# Reshaping a nanobody against a cyanobacterial CYTH protein

The target is a CYTH domain-containing protein from Cyanobacteriota. The site lies mostly on β-strands and partly on loops, where acidic and basic side chains mix with a few hydrophobic ones.

Target sequence: MGLEIERRFLVRGDAWRSLAGPPQRLRQGYLASSAKGITVRLRLQSDGQAWLTLKAAADSSGIARHEFEYSIPASDAEALWALAPHRLEKTRYALELEGGDWVVDCFSDRNAPLVLAEVELDRADQTLTLPDWCVAELTGESRWANAVLASQPVSSWPEQERRRLGLL

Starting nanobody (VHH): QVQLQESGGGLVQAGGSLRLSCAASGYTYRINYMGWYRQAPGKEREFVAAILRGGNANYADSVKGRFTISRDNAKNTVYLQMNSLKPEDTAVYYCAASRSPRLGFRYWGQGTQVTVSS

In silico complex, binder last:
Amino acid sequence: MGLEIERRFLVRGDAWRSLAGPPQRLRQGYLASSAKGITVRLRLQSDGQAWLTLKAAADSSGIARHEFEYSIPASDAEALWALAPHRLEKTRYALELEGGDWVVDCFSDRNAPLVLAEVELDRADQTLTLPDWCVAELTGESRWANAVLASQPVSSWPEQERRRLGLL
Amino acid sequence: QVQLQESGGGLVQAGGSLRLSCAASGYTYRINYMGWYRQAPGKEREFVAAILRGGNANYADSVKGRFTISRDNAKNTVYLQMNSLKPEDTAVYYCAASRSPRLGFRYWGQGTQVTVSS
Repeated sequence: MGLEIERRFLVRGDAWRSLAGPPQRLRQGYLASSAKGITVRLRLQSDGQAWLTLKAAADSSGIARHEFEYSIPASDAEALWALAPHRLEKTRYALELEGGDWVVDCFSDRNAPLVLAEVELDRADQTLTLPDWCVAELTGESRWANAVLASQPVSSWPEQERRRLGLL
Repeated sequence: QVQLQESGGGLVQAGGSLRLSCAASGYTYRINYMGWYRQAPGKEREFVAAILRGGNANYADSVKGRFTISRDNAKNTVYLQMNSLKPEDTAVYYCAASRSPRLGFRYWGQGTQVTVSS
């Protein structure tokens, strides 16, 4: 059983790209999701790897989650993708940046042009120096969770809010 | 941080075998996922195989049944046994490592050349 401890941020601008490694295109389908239950997610990666993931909250803070990951055949993942009621697509970049294991996700399709950063930490109380391109902390805010973005994408949000957040 | 050093590449006849090694050094306590990518001239780098610390292994379809990945956790080393080699397996093979599969590979080796002659 793995414990996922992460902080999440809204990203603005392109400055992070100088730190980025190769892109990985991701297709994620949510087979089951609930506010208090287990999330069941399939993920197809552009390198051909595929994963079935189960996640559950570890506490009420929203920073820590239990995570179980299982490699599955890509053909099974394609079939599950077709069956998933809620889907999203994004491109992930691992960053060379101190303080934790940073990634930046550039969402496509119904969630374009959203860009989020995530940093995996060793401890929930770990001090972190934020880059200037991290403009708002989103940790624990359910609307920004990938499972929620798959069912309620930014394209479905009120236009005035999308304009205020730079998501048009 | 983490450094990765590949070894064991070379020239081999089609149908032959080769064993690659990749040793990780530095802050390896956080490394749970290690594996191999390859890149042939003019092509994108492609996934070959990877293995979790617990031993669960993952293979690209093109190598399944011919290649076997393994790891020695005490030595922080992964191995790629490549059997029944084909000319299309010719590439630079890169070792890669990450904290977890979901975070993407963060550390990369310099690469080792594998050439399979017909």

All structures and binding effects here are computed, and it would take experiments to confirm them. Residues are numbered sequentially along each chain, without an antibody scheme. Replacements are always in the binder, and each variant is built from and compared with the best design so far.

## 1. R99H/L103W

In the binder's CDR3 loop, Arg99 forms salt bridges with target Asp101 and Asp122, while Leu103 rests against target Asp101 and Glu120. If R99H/L103W is introduced, what happens to predicted binding?

Prediction: Binding decreases sharply. The variant has no reliable placement on the target. Lost charge pairing and the bulk of tryptophan could each contribute.

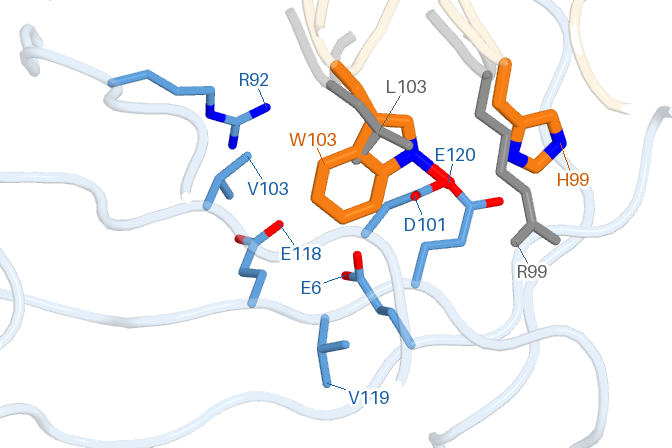
R99H/L103W near target Asp101, Val103 and Glu120, with old side chains gray, new ones orange and target residues blue. Dashes in these pictures mark polar contacts in a single prediction; the discussion ignores those that don't recur across predictions.

## 2. R30K/R106D

Binder Arg30, in CDR1, pairs with target Asp101 and Asp122. Arg106, in CDR3, pairs with the same Asp101 and hydrogen-bonds to the target backbone at Leu95 and Trp102. Is R30K/R106D expected to bind more tightly than the best design so far?

Prediction: No, much less tightly. No dependable complex emerges. The new aspartate may repel target Asp101, though the lysine could also be responsible.

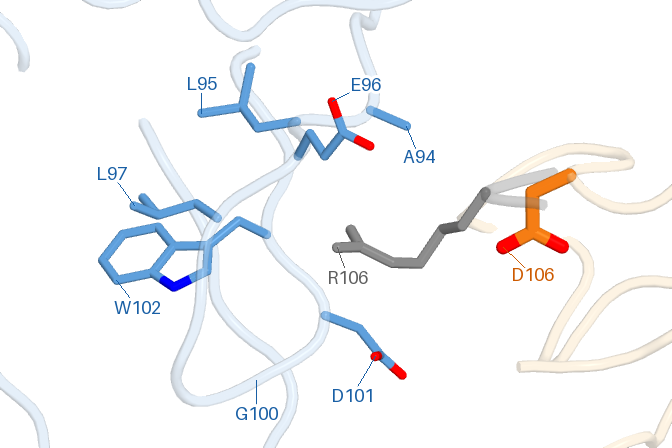
R106D beside target Leu95, Asp101 and Trp102.

## 3. N56S/R102E

Binder Asn56, in CDR2, has no lasting contact. Arg102, in CDR3, forms salt bridges with target Glu4, Glu6, Glu67 and Glu120, and its backbone hydrogen-bonds to target Arg92. How does N56S/R102E change predicted affinity?

Prediction: Affinity falls steeply. Ser56 only grazes target Ser71. Glu102 pairs with target Arg41 and Lys55 but lies near Glu4, Glu6, Glu67, Glu69 and Glu118, whose repulsion probably outweighs those attractions.

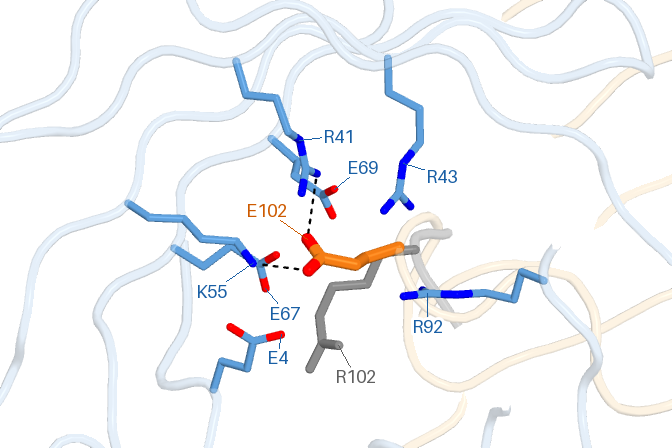
R102E among target Glu4, Arg41, Lys55, Glu67 and Glu69.

## 4. R99L

Besides pairing with target Asp101 and Asp122, binder Arg99 leans on target Glu120 and hydrogen-bonds to the backbone of target Leu121. True or false: R99L boosts predicted affinity.

Prediction: False; affinity goes far down, and the binder's position becomes uncertain. This single replacement isolates the importance of Arg99. Leucine offers neither charge nor side-chain hydrogen bonds, which likely leaves the acidic patch poorly matched.

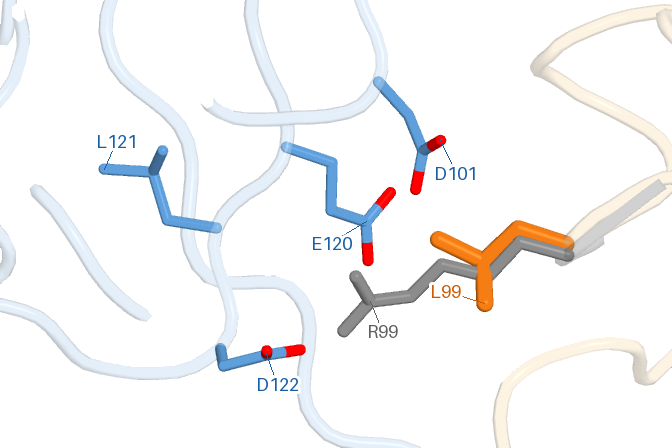
R99L facing target Asp101, Glu120, Leu121 and Asp122.

## 5. Y29W/P101V

Binder Tyr29, in CDR1, makes no consistent contact, while Pro101, in CDR3, sits against target Trp51. True or false: Y29W/P101V weakens predicted binding.

Prediction: True, it becomes much weaker. Trp29 finds no partner, and Val101 touches target Trp51 and Glu69. Binder Arg30 loses its salt bridge to target Asp101, as does Arg102 to target Glu67. Proline's rigid ring may help position CDR3, although the two replacements are not separated.

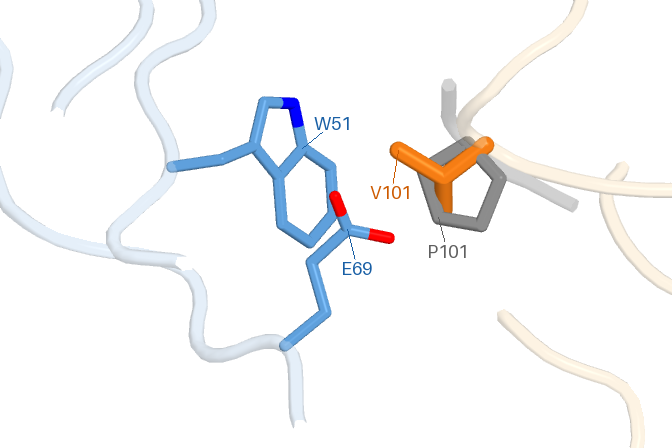
P101V next to target Trp51 and Glu69.

## 6. R102P

Binder Arg102 engages the target's glutamate cluster through its side chain and target Arg92 through its backbone. What is expected to happen to binding with R102P?

Prediction: Binding drops greatly, with no trustworthy bound arrangement. Proline removes the polar side chain and the backbone NH while restricting the loop's shape, any of which could disrupt hydrogen bonding here.

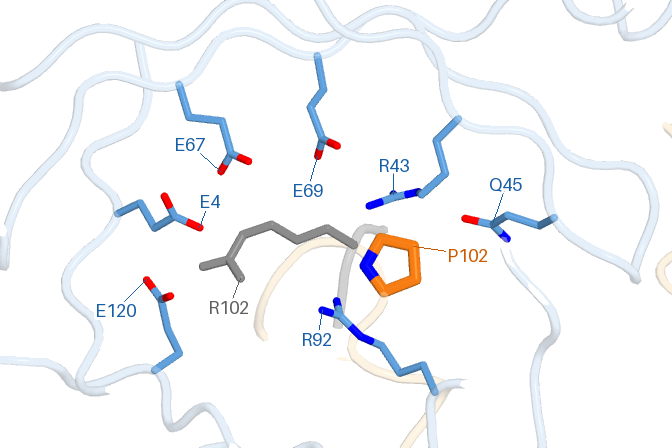
R102P laid onto the earlier design's pose, near target Arg43, Glu67, Glu69 and Arg92.

## 7. Y33N/R102Y

Binder Tyr33, in CDR1, hydrogen-bonds to target Gln49 and lies against both it and Trp51. Binder Arg102 reaches the glutamate cluster. Does Y33N/R102Y give tighter modelled binding than the best design so far?

Prediction: No, far looser. The binder settles into no convincing position. Asparagine may cover Trp51 poorly, and a rigid aromatic ring may fit badly in the polar pocket around position 102.

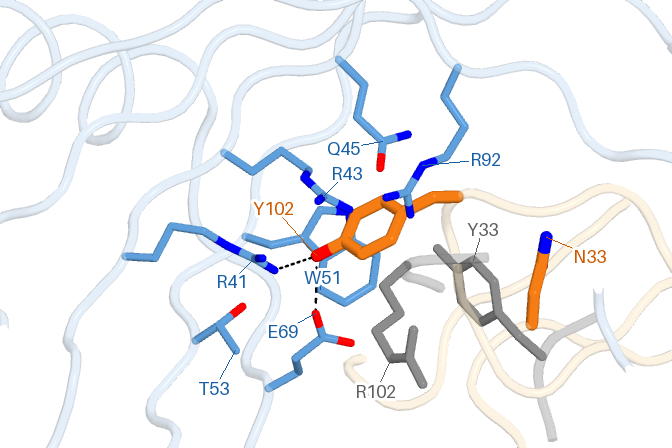
Y33N/R102Y with target Arg41, Arg43, Trp51, Glu69 and Arg92.

## 8. Y29A/Y33D

Of these two binder tyrosines, only Tyr33 has regular partners, target Gln49 and Trp51. Describe the change in predicted affinity resulting from Y29A/Y33D.

Prediction: Affinity falls a long way, and the complex is too uncertain to assign contacts. A short, charged aspartate is plausibly a poor neighbour for tryptophan, while alanine might alter the shape of CDR1.

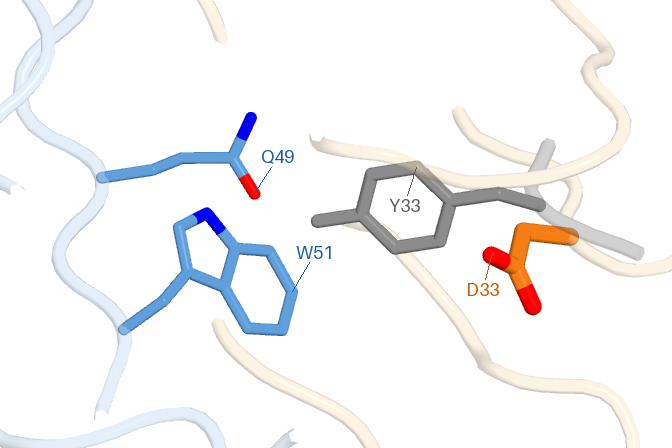
Y33D beside target Gln49 and Trp51.

## 9. Y33L/P101K

Binder Tyr33 and Pro101 both press against target Trp51, from different loops. True or false: Y33L/P101K raises computed affinity.

Prediction: False; affinity goes down heavily, leaving no well-defined binding mode. Changing both partners of Trp51 may disrupt the packing around its ring, but the loss cannot be assigned to either replacement.

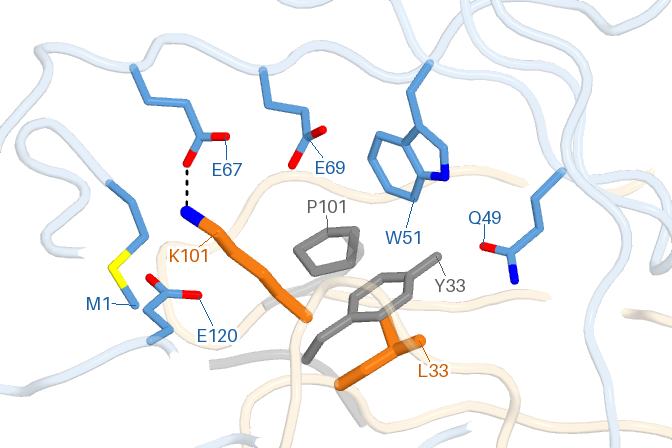
Y33L/P101K near target Gln49, Trp51, Glu67 and Glu69.

## 10. R30Y/R106Y

Binder Arg30 and Arg106 each form a salt bridge with target Asp101, and Arg30 also reaches target Asp122. True or false: R30Y/R106Y is predicted to make a weaker binder.

Prediction: True, a far weaker one, which cannot be placed reliably. Tyrosine can hydrogen-bond but is neutral, so the likely cost is the removal of two positive charges from an acidic surface at once.

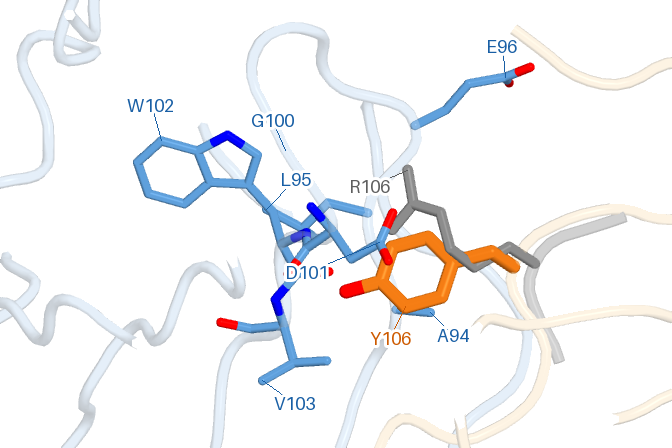
R106Y near target Ala94, Leu95, Asp101 and Trp102.

## 11. G54D

Binder Gly54 sits in CDR2 without a persistent target contact. Suppose G54D is introduced: what happens to predicted binding?

Prediction: Binding increases, and G54D is carried forward. Asp54 has no regular partner either. Elsewhere, binder Arg106 gains hydrogen bonds to the target backbone at Leu97 and Gly100, and binder Trp108 meets target Pro22, while framework Tyr37 loses its bond to target Gln49. The benefit appears indirect, and the contacts do not show how it arises.

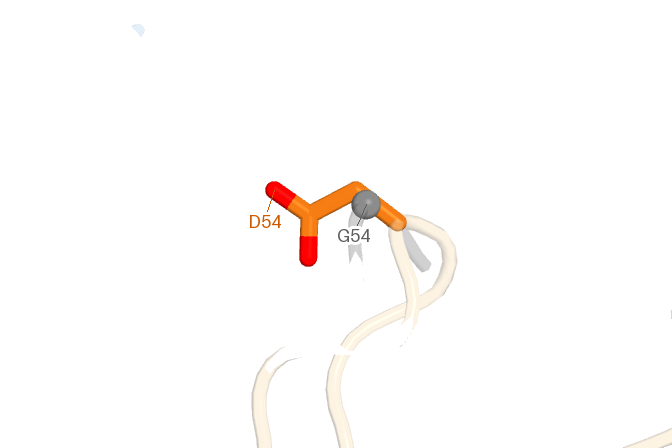
G54D, with no target residue close enough to be drawn.

## 12. R102Q

Binder Arg102 still pairs with target Glu4, Glu6, Glu67 and Glu120, while lying near the positive charge of target Arg92. Is R102Q expected to bind more tightly than the best design so far?

Prediction: No, about as tightly, so it is not kept. Gln102 hydrogen-bonds to target Arg41 and Glu67, rests on Glu69, and uses its backbone to bond to target Arg43 and Arg92. Neutral hydrogen bonds, perhaps helped by reduced repulsion, seem able to make up for the salt bridges.

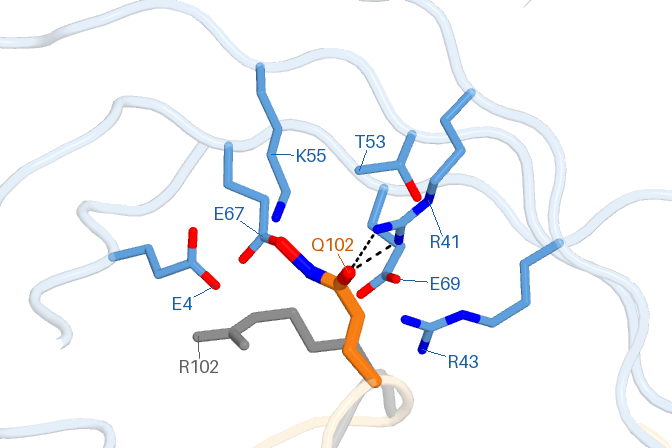
R102Q among target Arg41, Arg43, Glu67 and Glu69.

## 13. P101R/F105L

In the binder's CDR3, Pro101 contacts target Trp51, and Phe105 just brushes target Gln49 and Ala94. What change in predicted affinity follows P101R/F105L?

Prediction: Affinity falls sharply. Arg101 only skims target Glu69, and Leu105 scarcely reaches target Ala94. The binder shifts, gaining CDR1 contacts with target Asp122, but Tyr33 leaves target Trp51 and Arg99 loses contacts with target Glu120 and Leu121. Losing proline may again unsettle the loop, though F105L could contribute.

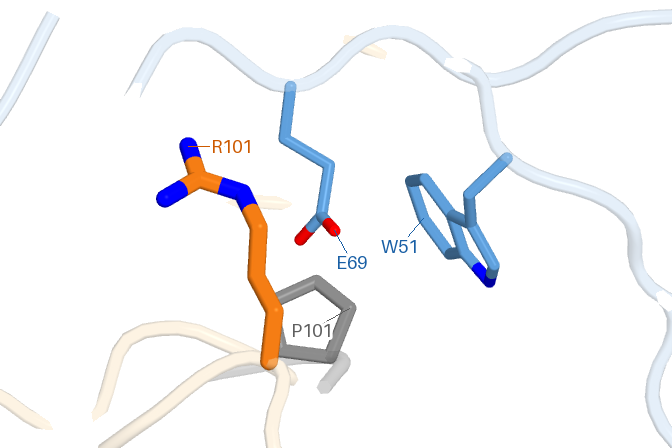
P101R beside target Trp51 and Glu69.

## 14. Y33M/R102S

Binder Tyr33 bonds to target Gln49 and lies against Trp51, while binder Arg102 engages the glutamate cluster. True or false: Y33M/R102S boosts predicted affinity.

Prediction: True, affinity goes up, and both replacements join G54D. Met33 keeps the contact with target Trp51, which binder Leu52 now also touches, and binder Asn58 bonds to target Gln49. Ser102 hydrogen-bonds to target Arg41, Glu67 and Glu69, and through its backbone to Arg43, Glu69 and Arg92. A small hydroxyl that both donates and accepts bonds plausibly suits these mixed charges, as flexible methionine suits tryptophan. Their separate contributions are unknown.

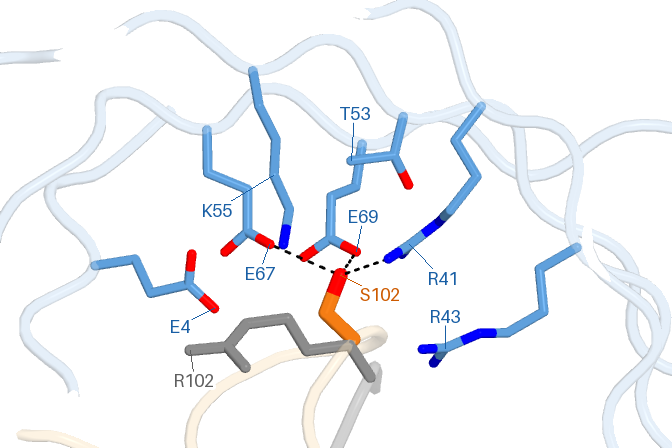
R102S among target Arg41, Arg43, Glu67 and Glu69.

## 15. Y29F/S102L

Binder Tyr29 now hydrogen-bonds to target Asp122, and Ser102 to target Arg41, Glu67 and Glu69. True or false: Y29F/S102L weakens modelled binding.

Prediction: True, it becomes much weaker, and no clear bound position remains. Each replacement removes a hydrogen-bonding hydroxyl, and leucine probably leaves the pocket's charged groups unsatisfied.

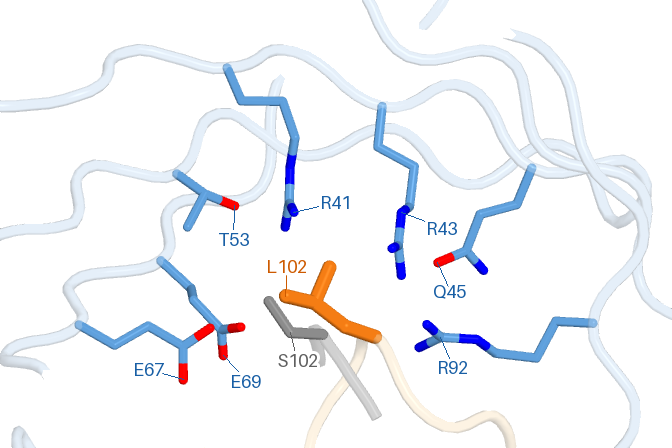
S102L near target Arg41, Arg43, Glu67, Glu69 and Arg92.

## 16. N32S/L52I

Binder Asn32, in CDR1, lacks a stable target contact, while Leu52, in CDR2, rests on target Trp51. With N32S/L52I introduced, what happens to predicted binding?

Prediction: Binding decreases greatly. Ser32 stays unengaged and Ile52 still meets Trp51. Binder Asn58 switches its hydrogen bond from target Gln49 to Ser71, and Leu103 regains target Glu120. These small changes do not explain so large a loss.

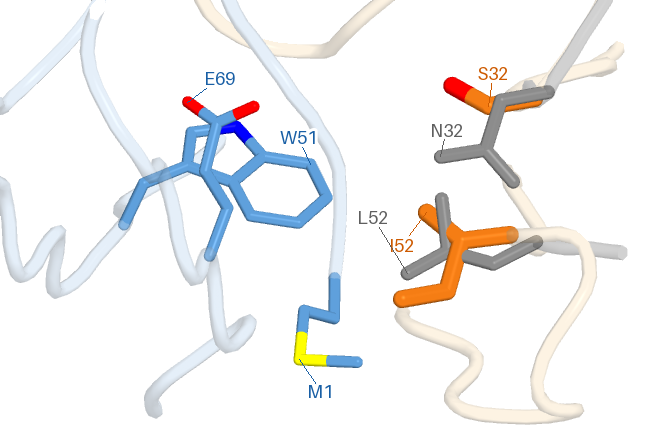
N32S/L52I with target Met1, Trp51 and Glu69.

## 17. G104I/R106Q

In the binder's CDR3, Gly104 has no regular partner. Arg106 pairs with target Asp101 and bonds to the target backbone at Leu95 and Trp102. Is G104I/R106Q predicted to bind more tightly than the best design so far?

Prediction: Yes, more tightly, and both replacements are kept. Ile104 nestles against target Gln24, Arg92 and Ala94. Gln106 gives up the salt bridge and the Leu95 bond, but retains the Trp102 bond and touches target Ala94. Added packing may outweigh the lost charge, though neither replacement is tested alone.

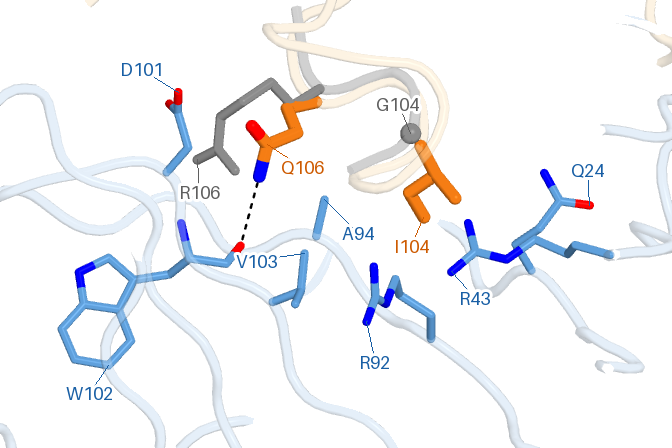
G104I/R106Q near target Gln24, Arg92, Ala94, Asp101 and Trp102.

## What this target wants from a binder

The best design overall is variant 17, which carries Y33M/G54D/R102S/G104I/R106Q and is predicted to bind far better than the starting nanobody, with a confidently modelled interface.

Final sequence: QVQLQESGGGLVQAGGSLRLSCAASGYTYRINMMGWYRQAPGKEREFVAAILRDGNANYADSVKGRFTISRDNAKNTVYLQMNSLKPEDTAVYYCAASRSPSLIFQYWGQGTQVTVSS

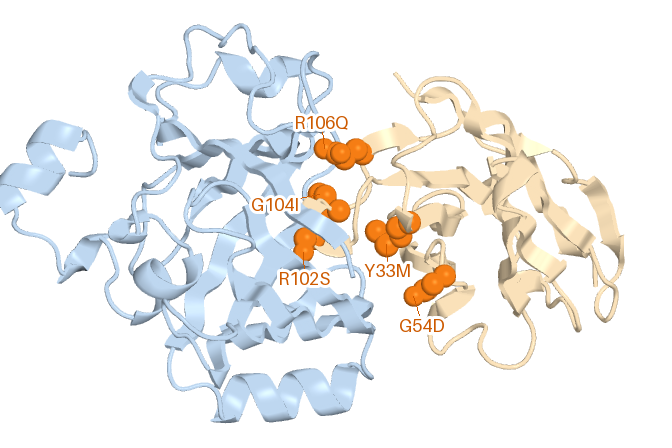
The whole final complex, with the target pale blue, the binder pale orange and the side chains that differ from the start as orange spheres.

The predictions favor positive charge facing target Asp101 and Asp122. Binder Arg99 is the clearest case, supported by the salt bridge from Arg30 and hydrogen bonds from Tyr29 and Tyr107. Binder position 106 can be neutral glutamine, at least alongside a hydrophobic Ile104 that reaches target Gln24, Arg92 and Ala94.

At binder position 102, they favor a side chain that hydrogen-bonds among the target's mixed charges. Serine appears in the best design, and glutamine does about as well as arginine. Proline is strongly disfavored, as are the paired replacements that place glutamate, tyrosine or leucine there.

Around target Trp51, the favored design uses nonpolar packing from binder Met33, Leu52 and Pro101. Binder Tyr37, Phe47 and Asn58 cover the adjoining target Asp47, Gln49 and Ser71, while Asp54 helps without a direct contact. Every variant that replaces binder Pro101 or Arg30, or puts asparagine, aspartate or leucine at position 33, has much weaker predicted binding. Each also carries a second replacement, so these are changes to avoid on less direct evidence than R99L or R102P.